Client: The target is a pectinesterase inhibitor domain-containing protein from rosids, possibly just one domain of it. Where does my antibody Fv sit?

Target sequence: MATTVLKNATDNLNYIEGLIKQTPDPQQERALADCAELYIPVVKYVLPQAIEALSRGHYGFAKYNIADVGKQADNCEKGFSGSSAKSPLTDRNKLVRNLSDIVVAIINVLVKG

Starting Fv: VH: QVQLVQSGAEVKKPGSSVKVSCKASGGSIIDISISWVRQAPGQGLEWMGWIITYFDSTNYAQKFQGRVIITADESSNTAYMELNSLKSEDTAVYYCAKRGSPGGGGGSPESPDGLDIWGQGTMVTVSS VL: DIVLTQTPLSLPVSLGDQASISCRSSQSLLNSNGNNYLHWYLQKPGQSPKLLIYKASNRASGVPDRFSGSGSGTDFTLKISRVEAEDLGVYFCSQTFLRKRITFGAGTKLELK

The predicted pose of the binder on its target:
Amino acid sequence: MATTVLKNATDNLNYIEGLIKQTPDPQQERALADCAELYIPVVKYVLPQAIEALSRGHYGFAKYNIADVGKQADNCEKGFSGSSAKSPLTDRNKLVRNLSDIVVAIINVLVKG
Amino acid sequence: QVQLVQSGAEVKKPGSSVKVSCKASGGSIIDISISWVRQAPGQGLEWMGWIITYFDSTNYAQKFQGRVIITADESSNTAYMELNSLKSEDTAVYYCAKRGSPGGGGGSPESPDGLDIWGQGTMVTVSS
Amino acid sequence: DIVLTQTPLSLPVSLGDQASISCRSSQSLLNSNGNNYLHWYLQKPGQSPKLLIYKASNRASGVPDRFSGSGSGTDFTLKISRVEAEDLGVYFCSQTFLRKRITFGAGTKLELK
Repeated sequence: MATTVLKNATDNLNYIEGLIKQTPDPQQERALADCAELYIPVVKYVLPQAIEALSRGHYGFAKYNIADVGKQADNCEKGFSGSSAKSPLTDRNKLVRNLSDIVVAIINVLVKG
Repeated sequence: QVQLVQSGAEVKKPGSSVKVSCKASGGSIIDISISWVRQAPGQGLEWMGWIITYFDSTNYAQKFQGRVIITADESSNTAYMELNSLKSEDTAVYYCAKRGSPGGGGGSPESPDGLDIWGQGTMVTVSS
Repeated sequence: DIVLTQTPLSLPVSLGDQASISCRSSQSLLNSNGNNYLHWYLQKPGQSPKLLIYKASNRASGVPDRFSGSGSGTDFTLKISRVEAEDLGVYFCSQTFLRKRITFGAGTKLELK
């Protein structure tokens, strides 16, 4: 399940790259660039470290990092808040958030504690 | 915090090329966006272009389109700016600078968008 | 490209004076998100530029509160309430409203009378 979060975060980052190249609206292009900077550490470090921690039974560290992924998806979405700007990433950010919440819930069940 | 250290001064002949390096420390170059800005002696600042390092995606100022190549190398944690077909008016100090990242001091999900960390500059002199 | 016009180009002062520098943009820098993408930099003699003010009115980390930025749309002002010796140098405004076409003002030299 954590590898599914990584796959979706990676897909979002690739999608953001495409949108940055194609978006004529400077306000949308800026928000997309901010989202890229939020998702890059998630894909490069946070999720790989959480996956490694899960394989070693370090559930507290893994849970903290997976929760941070959901937070960055929310922060990406918040970057589109404005009078007229609509996020092109809403469903994708929501999916990453929801998957992250599921992984955290699974970890909580595993530790039962 | 990211720090940017640039390569040393260079003297070049007209028609040649220069490649200035910008090494990051305290963070990974792949995680940031880098702009290159130059300043001719006694003159103002002139934006040349940027790279979104992770995507290897560049944008160049129209004045430099076709002459400038901005790249980055994750393994050496270094960004580069190459300027070709040098002319005497290319004599300047060349700076690399980092775009401010989202989540700065205010916890904002939006970038400050200004250039918050600058390299020390690299003097490039183009003379016969 | 967006042209930024700074006035004055040279500003002689005595230490302790109030100083005011203007930046006028050829088009509005006000984003639909309510932010003005106009920034101020100080370049002290022999040094790299340093970010002072971002998004018209926000002081960068470590910048003293004697510096303030104001304005919206096309007209922006940087004020220094009491000039100190370390404030001398050249002040640049810059816009990132068009993030793919960043431009700078010509600079204002703050110097002793």

Consultant: On a mostly helical surface, running from L13 to Y45 and extending toward N75. The structures and binding effects we discuss are all computed, not measured. H: and L: mark the antibody's heavy and light chains, and unprefixed residues are the target's. Numbering is sequential along each chain. Each round edits the parent sequence, meaning the best design so far.

Client: Is there any binding benefit from L:R99L, in CDR-L3?

Consultant: None, it's a predicted liability, so we drop it. The arginine forms a salt bridge with E29 and rests against A33, while leucine only contacts R30. L:K100 takes over the pairing with E29, but apparently that doesn't compensate.

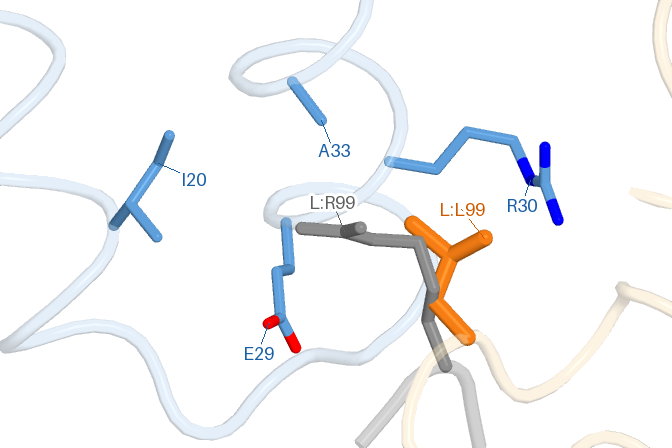
L:R99L near I20, E29, R30 and A33, with the old side chain gray, the new one orange and target residues blue. Dashes in these pictures mark polar contacts in a single prediction; a bond that most other predictions lack is treated as absent in the text.

Client: Is H:S57T with H:G103Y an improvement or a regression?

Consultant: A predicted improvement, and both edits enter the parent sequence. In CDR-H3, glycine has no lasting target contact, whereas tyrosine lies against L38, P41 and Q72 and hydrogen-bonds to D68. Its ring suits that partly nonpolar patch. In CDR-H2, serine grazes K21, and threonine grazes E17 too. The tyrosine looks the likelier contributor, but neither edit is tested alone.

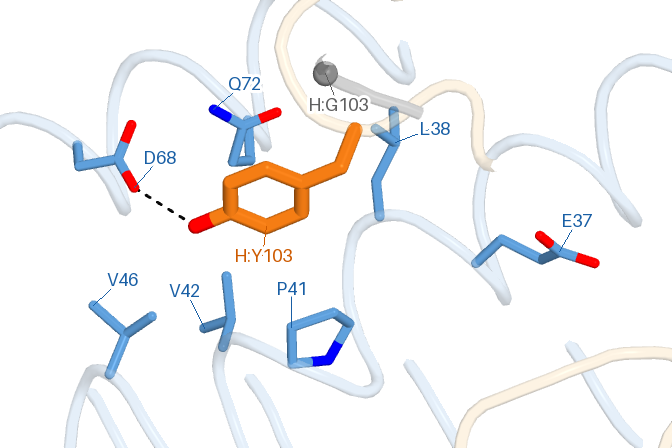
H:G103Y near L38, P41, D68 and Q72, with the old binder laid onto the new pose.

Client: Would L:L98D change how the antibody binds?

Consultant: Yes, it's predicted to bind more strongly, so we keep it. This CDR-L3 leucine sits against P26, which aspartate only brushes. Elsewhere, L:N33 gains a backbone hydrogen bond with S81, and L:R99 settles against E29, though also near the like-charged R30. The benefit may come from the loops adjusting, since the aspartate's own contact doesn't explain it.

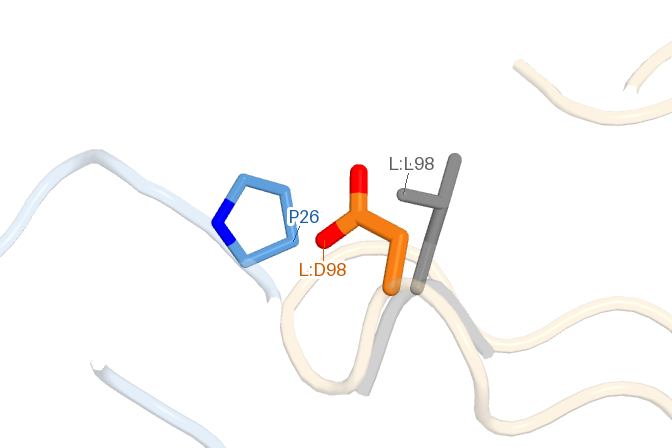
L:L98D beside P26.

Client: Does binding gain anything from H:F55E, in CDR-H2?

Consultant: No, the prediction is worse, and phenylalanine stays. Its ring covers L13, I16, E17, I20 and A36, a largely hydrophobic patch. Glutamate contacts E17 and K21 instead, probably repelling E17. The pose shifts, and H:I30 and H:D31 lose hold of K44 and Y45.

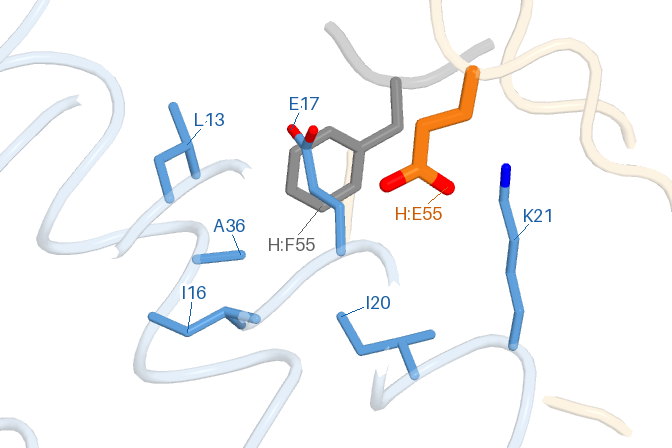
H:F55E among L13, I16, E17, I20, K21 and A36.

Client: Is H:S33I, in CDR-H1, a step forward or back?

Consultant: A large predicted step back, so it's discarded. Serine hydrogen-bonds to E37. Isoleucine still touches that glutamate, but likely crowds a charged group it cannot bond with. The light chain's hydrogen bonds to S81 and R30 also go.

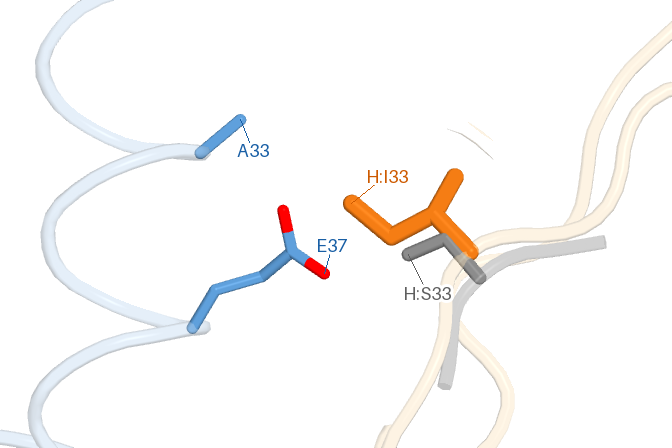
H:S33I beside A33 and E37.

Client: Would H:I52L with H:G104S bind any differently?

Consultant: Yes, more weakly in the prediction, so neither is kept. Leucine preserves the CDR-H2 contact with I20. In CDR-H3, glycine's backbone hydrogen bond to Q72 disappears, and serine finds no steady partner. The H:S33 bond to E37 is lost too. Either edit could be responsible.

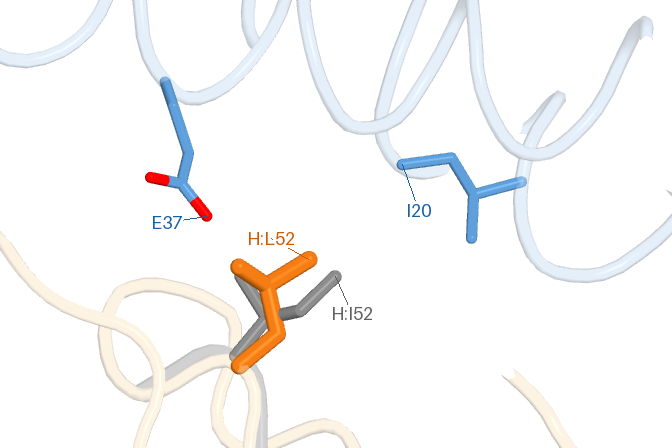
H:I52L near I20 and E37.

Client: Any benefit from H:D31N, in CDR-H1?

Consultant: None, it's a major predicted liability, and aspartate stays. It forms a salt bridge with K44 and both hydrogen-bonds to and leans on Y45. Asparagine merely skims I40 and Y45. The two side chains are similar in shape, so the negative charge seems to be what matters.

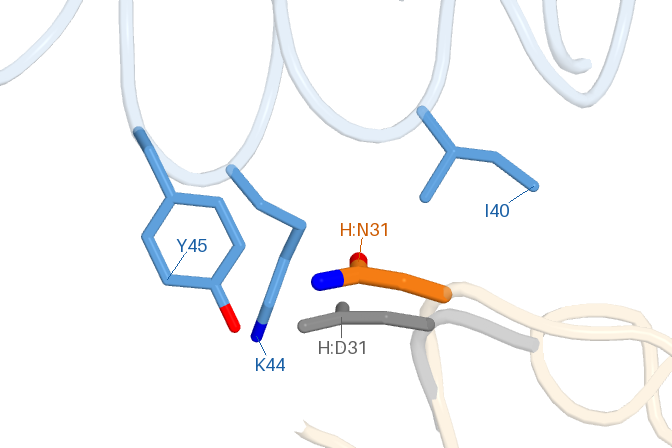
H:D31N near I40, K44 and Y45.

Client: Does L:Y37S, in CDR-L1, improve on the parent sequence or regress?

Consultant: It regresses sharply in the model, so we keep tyrosine. The ring lies against R30, which serine hardly reaches, and the L:T96 hydrogen bond to R30 vanishes. An aromatic face probably helps hold that long, flexible arginine in place.

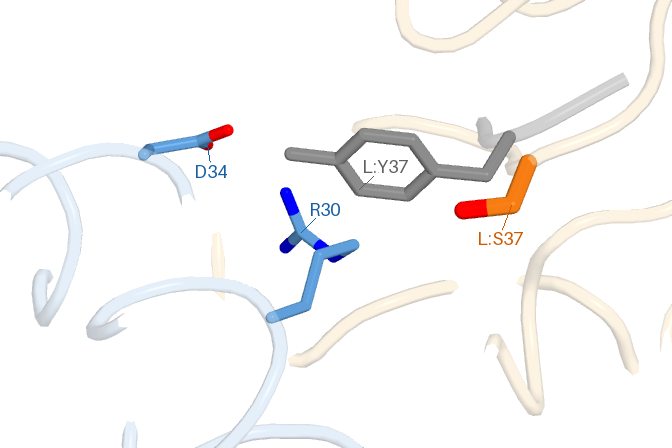
L:Y37S near R30 and D34.

Client: Would H:F55M with L:N33I alter binding?

Consultant: Yes, it's expected to be much weaker, and both are dropped. Methionine touches E17 and K21, leaving the hydrophobic patch. In CDR-L1, isoleucine meets K78, and the backbone bond with S81 is gone. The pose shifts, again costing the CDR-H1 contacts with K44 and Y45. The two effects can't be separated here.

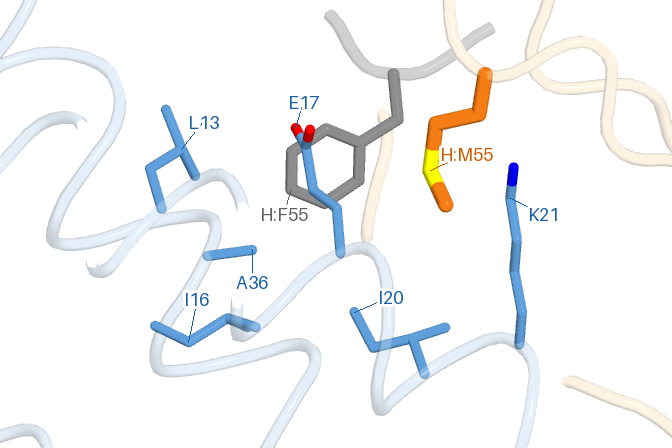
H:F55M among L13, I16, E17, I20, K21 and A36.

Client: Is there a benefit from H:F55M with H:G105L?

Consultant: No predicted benefit and no harm, so the parent sequence stands. Methionine keeps only E17 of the ring's partners. In CDR-H3, glycine just grazes N75, while leucine reaches A36 and E37. The pose shifts, H:D31 loses Y45, and H:Y103 meets I40. New contacts may offset the losses, so a design without the phenylalanine can hold its own.

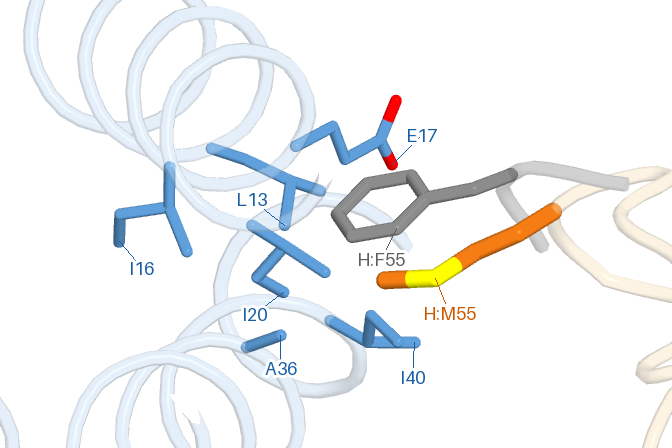
H:F55M with L13, I16, E17, I20, A36 and I40.

Client: Is H:I30T, in CDR-H1, better or worse for binding?

Consultant: Better, by prediction, and it joins the parent sequence. Isoleucine simply rests against K44, whereas threonine hydrogen-bonds to it, and H:Y54 also comes against that lysine. Threonine keeps the branched shape and adds a hydroxyl, which plausibly suits the lysine's charged tip.

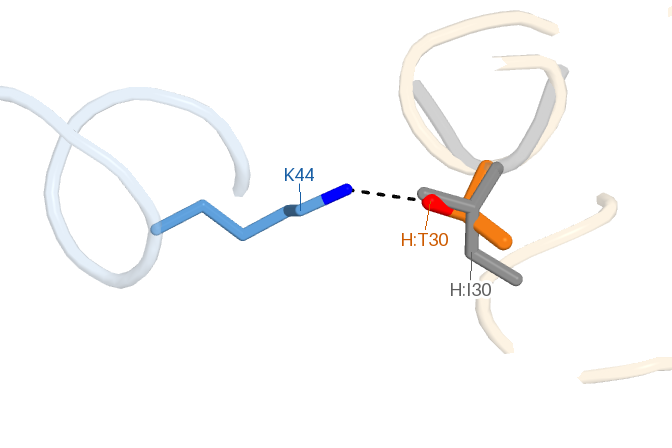
H:I30T beside K44.

Client: Would H:S101N, in CDR-H3, make a difference?

Consultant: Yes, modelled binding is weaker, so serine stays. Both residues only brush E37, and L:K100 even gains a hydrogen bond to the I20 backbone. The contacts don't explain this loss.

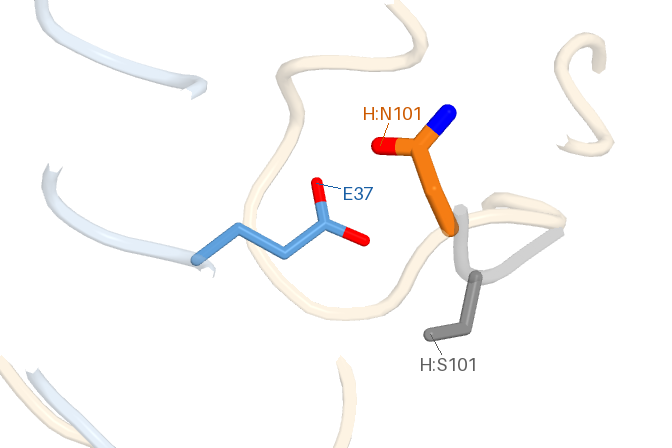
H:S101N beside E37, with the old binder laid onto the new pose.

Client: Any benefit from H:S33I now that H:T30 is in place?

Consultant: None, it's a severe predicted liability and is dropped again. The hydrogen bond to E37 once more becomes a plain contact. The light chain gains backbone bonds involving R30 and T23 while losing one to Q27. The repeated result suggests that E37 needs a small polar partner here.

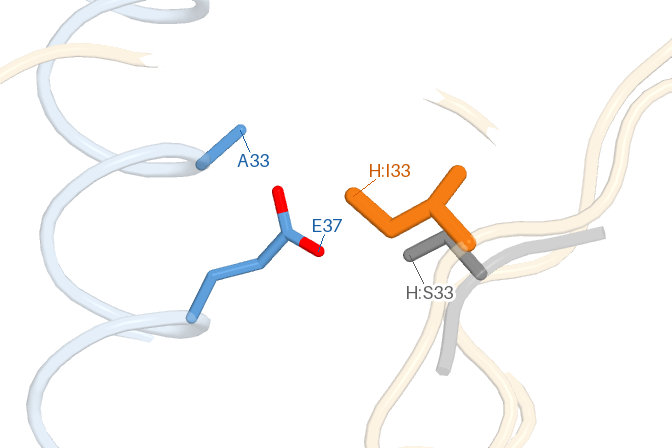
H:S33I with A33 and E37.

Client: Is H:S33I together with L:N31D an improvement or a regression?

Consultant: A large predicted regression, so neither is carried forward. In CDR-L1, aspartate keeps asparagine's contact with Q27 and adds a salt bridge with R30. But isoleucine still removes the bond to E37, and the new charge pair doesn't rescue the design.

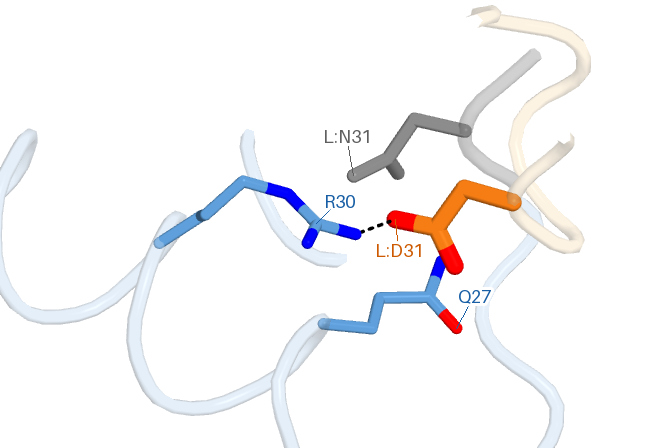
L:N31D near Q27 and R30.

Client: Would L:N31D with L:R99L bind differently?

Consultant: Yes, more weakly as computed, and both are discarded. This time aspartate leaves Q27 for G82 and makes no bridge to R30. Leucine keeps R30 but gives up A33 and the salt bridge with E29, although L:K100 and H:N59 step in at E29. That fits the earlier result for L:R99L alone, but leaves the aspartate's share uncertain.

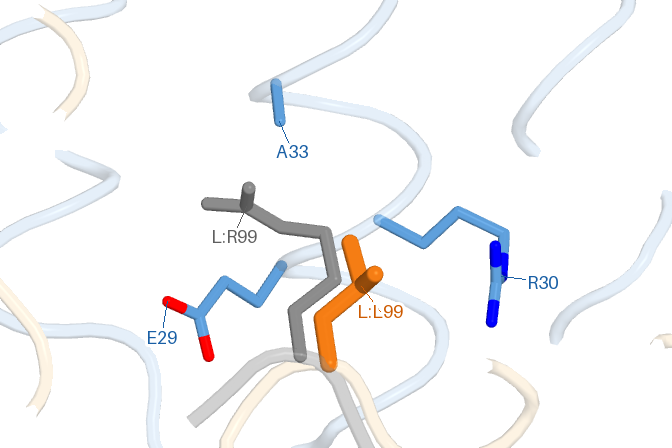
L:R99L near E29, R30 and A33.

Client: Any benefit from H:D113N with L:R99L?

Consultant: None, the pair is predicted to hurt badly, and we keep neither. In CDR-H3, aspartate lightly touches R30, whereas asparagine hydrogen-bonds to D34. Leucine again forfeits the bridge to E29, and H:I52 loses I20. Removing a negative charge near R30 may add to the damage, but H:D113N isn't tested alone.

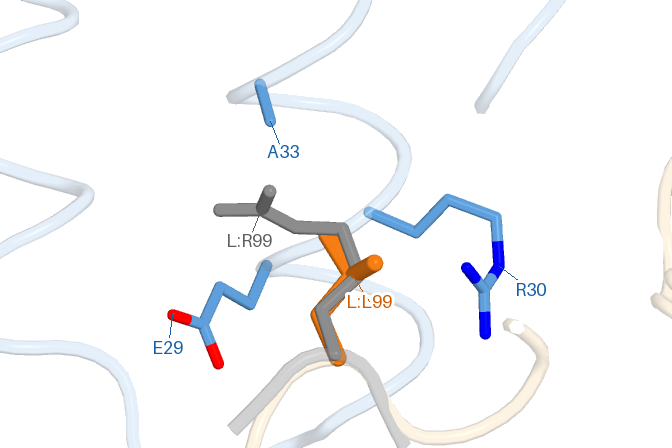
L:R99L with E29, R30 and A33.

Client: Is H:F55R with H:S101N a gain or a loss?

Consultant: A large predicted loss, so the parent sequence is unchanged. Arginine keeps L13 and E17, trades A36 for I40, hydrogen-bonds to N14 and forms a salt bridge with E17. Asparagine sits closer against E37 than serine does. Yet the pose shifts, breaking the H:S33 bond to E37 and the contacts of H:I52 with I20 and H:Y54 with L13. H:S101N is unfavorable alone, so arginine can't take all the blame.

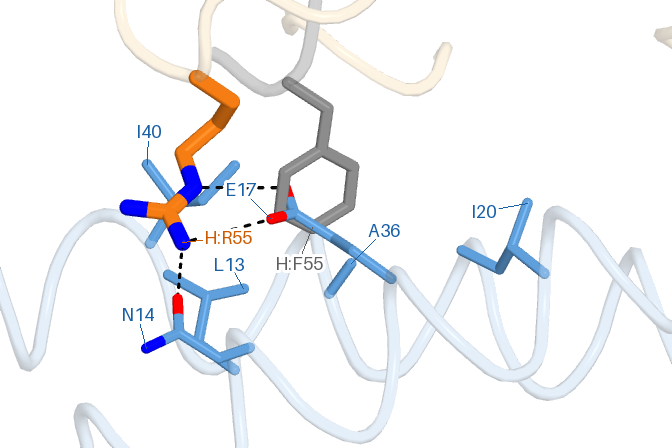
H:F55R among L13, N14, E17, I20, A36 and I40.

Client: Which design comes out best overall?

Consultant: The one carrying H:I30T, H:S57T, H:G103Y and L:L98D. Its predicted binding is far better than the starting design's, and its interface is modelled with confidence.

Final Fv: VH: QVQLVQSGAEVKKPGSSVKVSCKASGGSITDISISWVRQAPGQGLEWMGWIITYFDTTNYAQKFQGRVIITADESSNTAYMELNSLKSEDTAVYYCAKRGSPYGGGGSPESPDGLDIWGQGTMVTVSS VL: DIVLTQTPLSLPVSLGDQASISCRSSQSLLNSNGNNYLHWYLQKPGQSPKLLIYKASNRASGVPDRFSGSGSGTDFTLKISRVEAEDLGVYFCSQTFDRKRITFGAGTKLELK

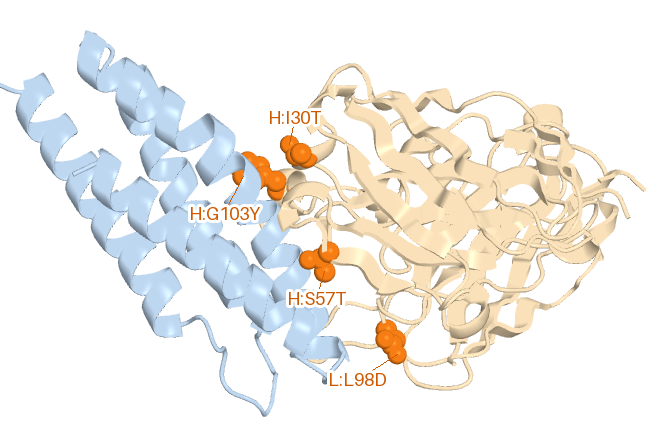
The final complex, with the target pale blue, the binder pale orange and side chains that differ from the start as orange spheres.

Client: So what does this target want from a binder?

Consultant: The predictions favor well-matched polar partners for its charged residues. K44 and Y45 are served by a hydroxyl at H:30 and a negative charge at H:31. E37 suits a small hydrogen-bonding residue at H:33, with H:R99 bridging to both D34 and E37. On the light chain, they favor arginine at L:99 for E29, tyrosine at L:37 against R30, and aspartate over leucine at L:98.

Aromatic rings cover the more hydrophobic patches: H:Y54 and H:F55 around L13, A36 and I40, and H:Y103, which arrives together with H:T57, over L38 and P41.

The predictions argue against putting hydrophobic residues at H:33 or L:99, neutralizing H:D31, shrinking L:Y37, changing H:S101 to asparagine, or placing an acid at H:55 beside E17. Every design that replaces H:F55 shifts the pose, and none comes out ahead. A new salt bridge is no assurance of better predicted binding when established contacts are lost along with it.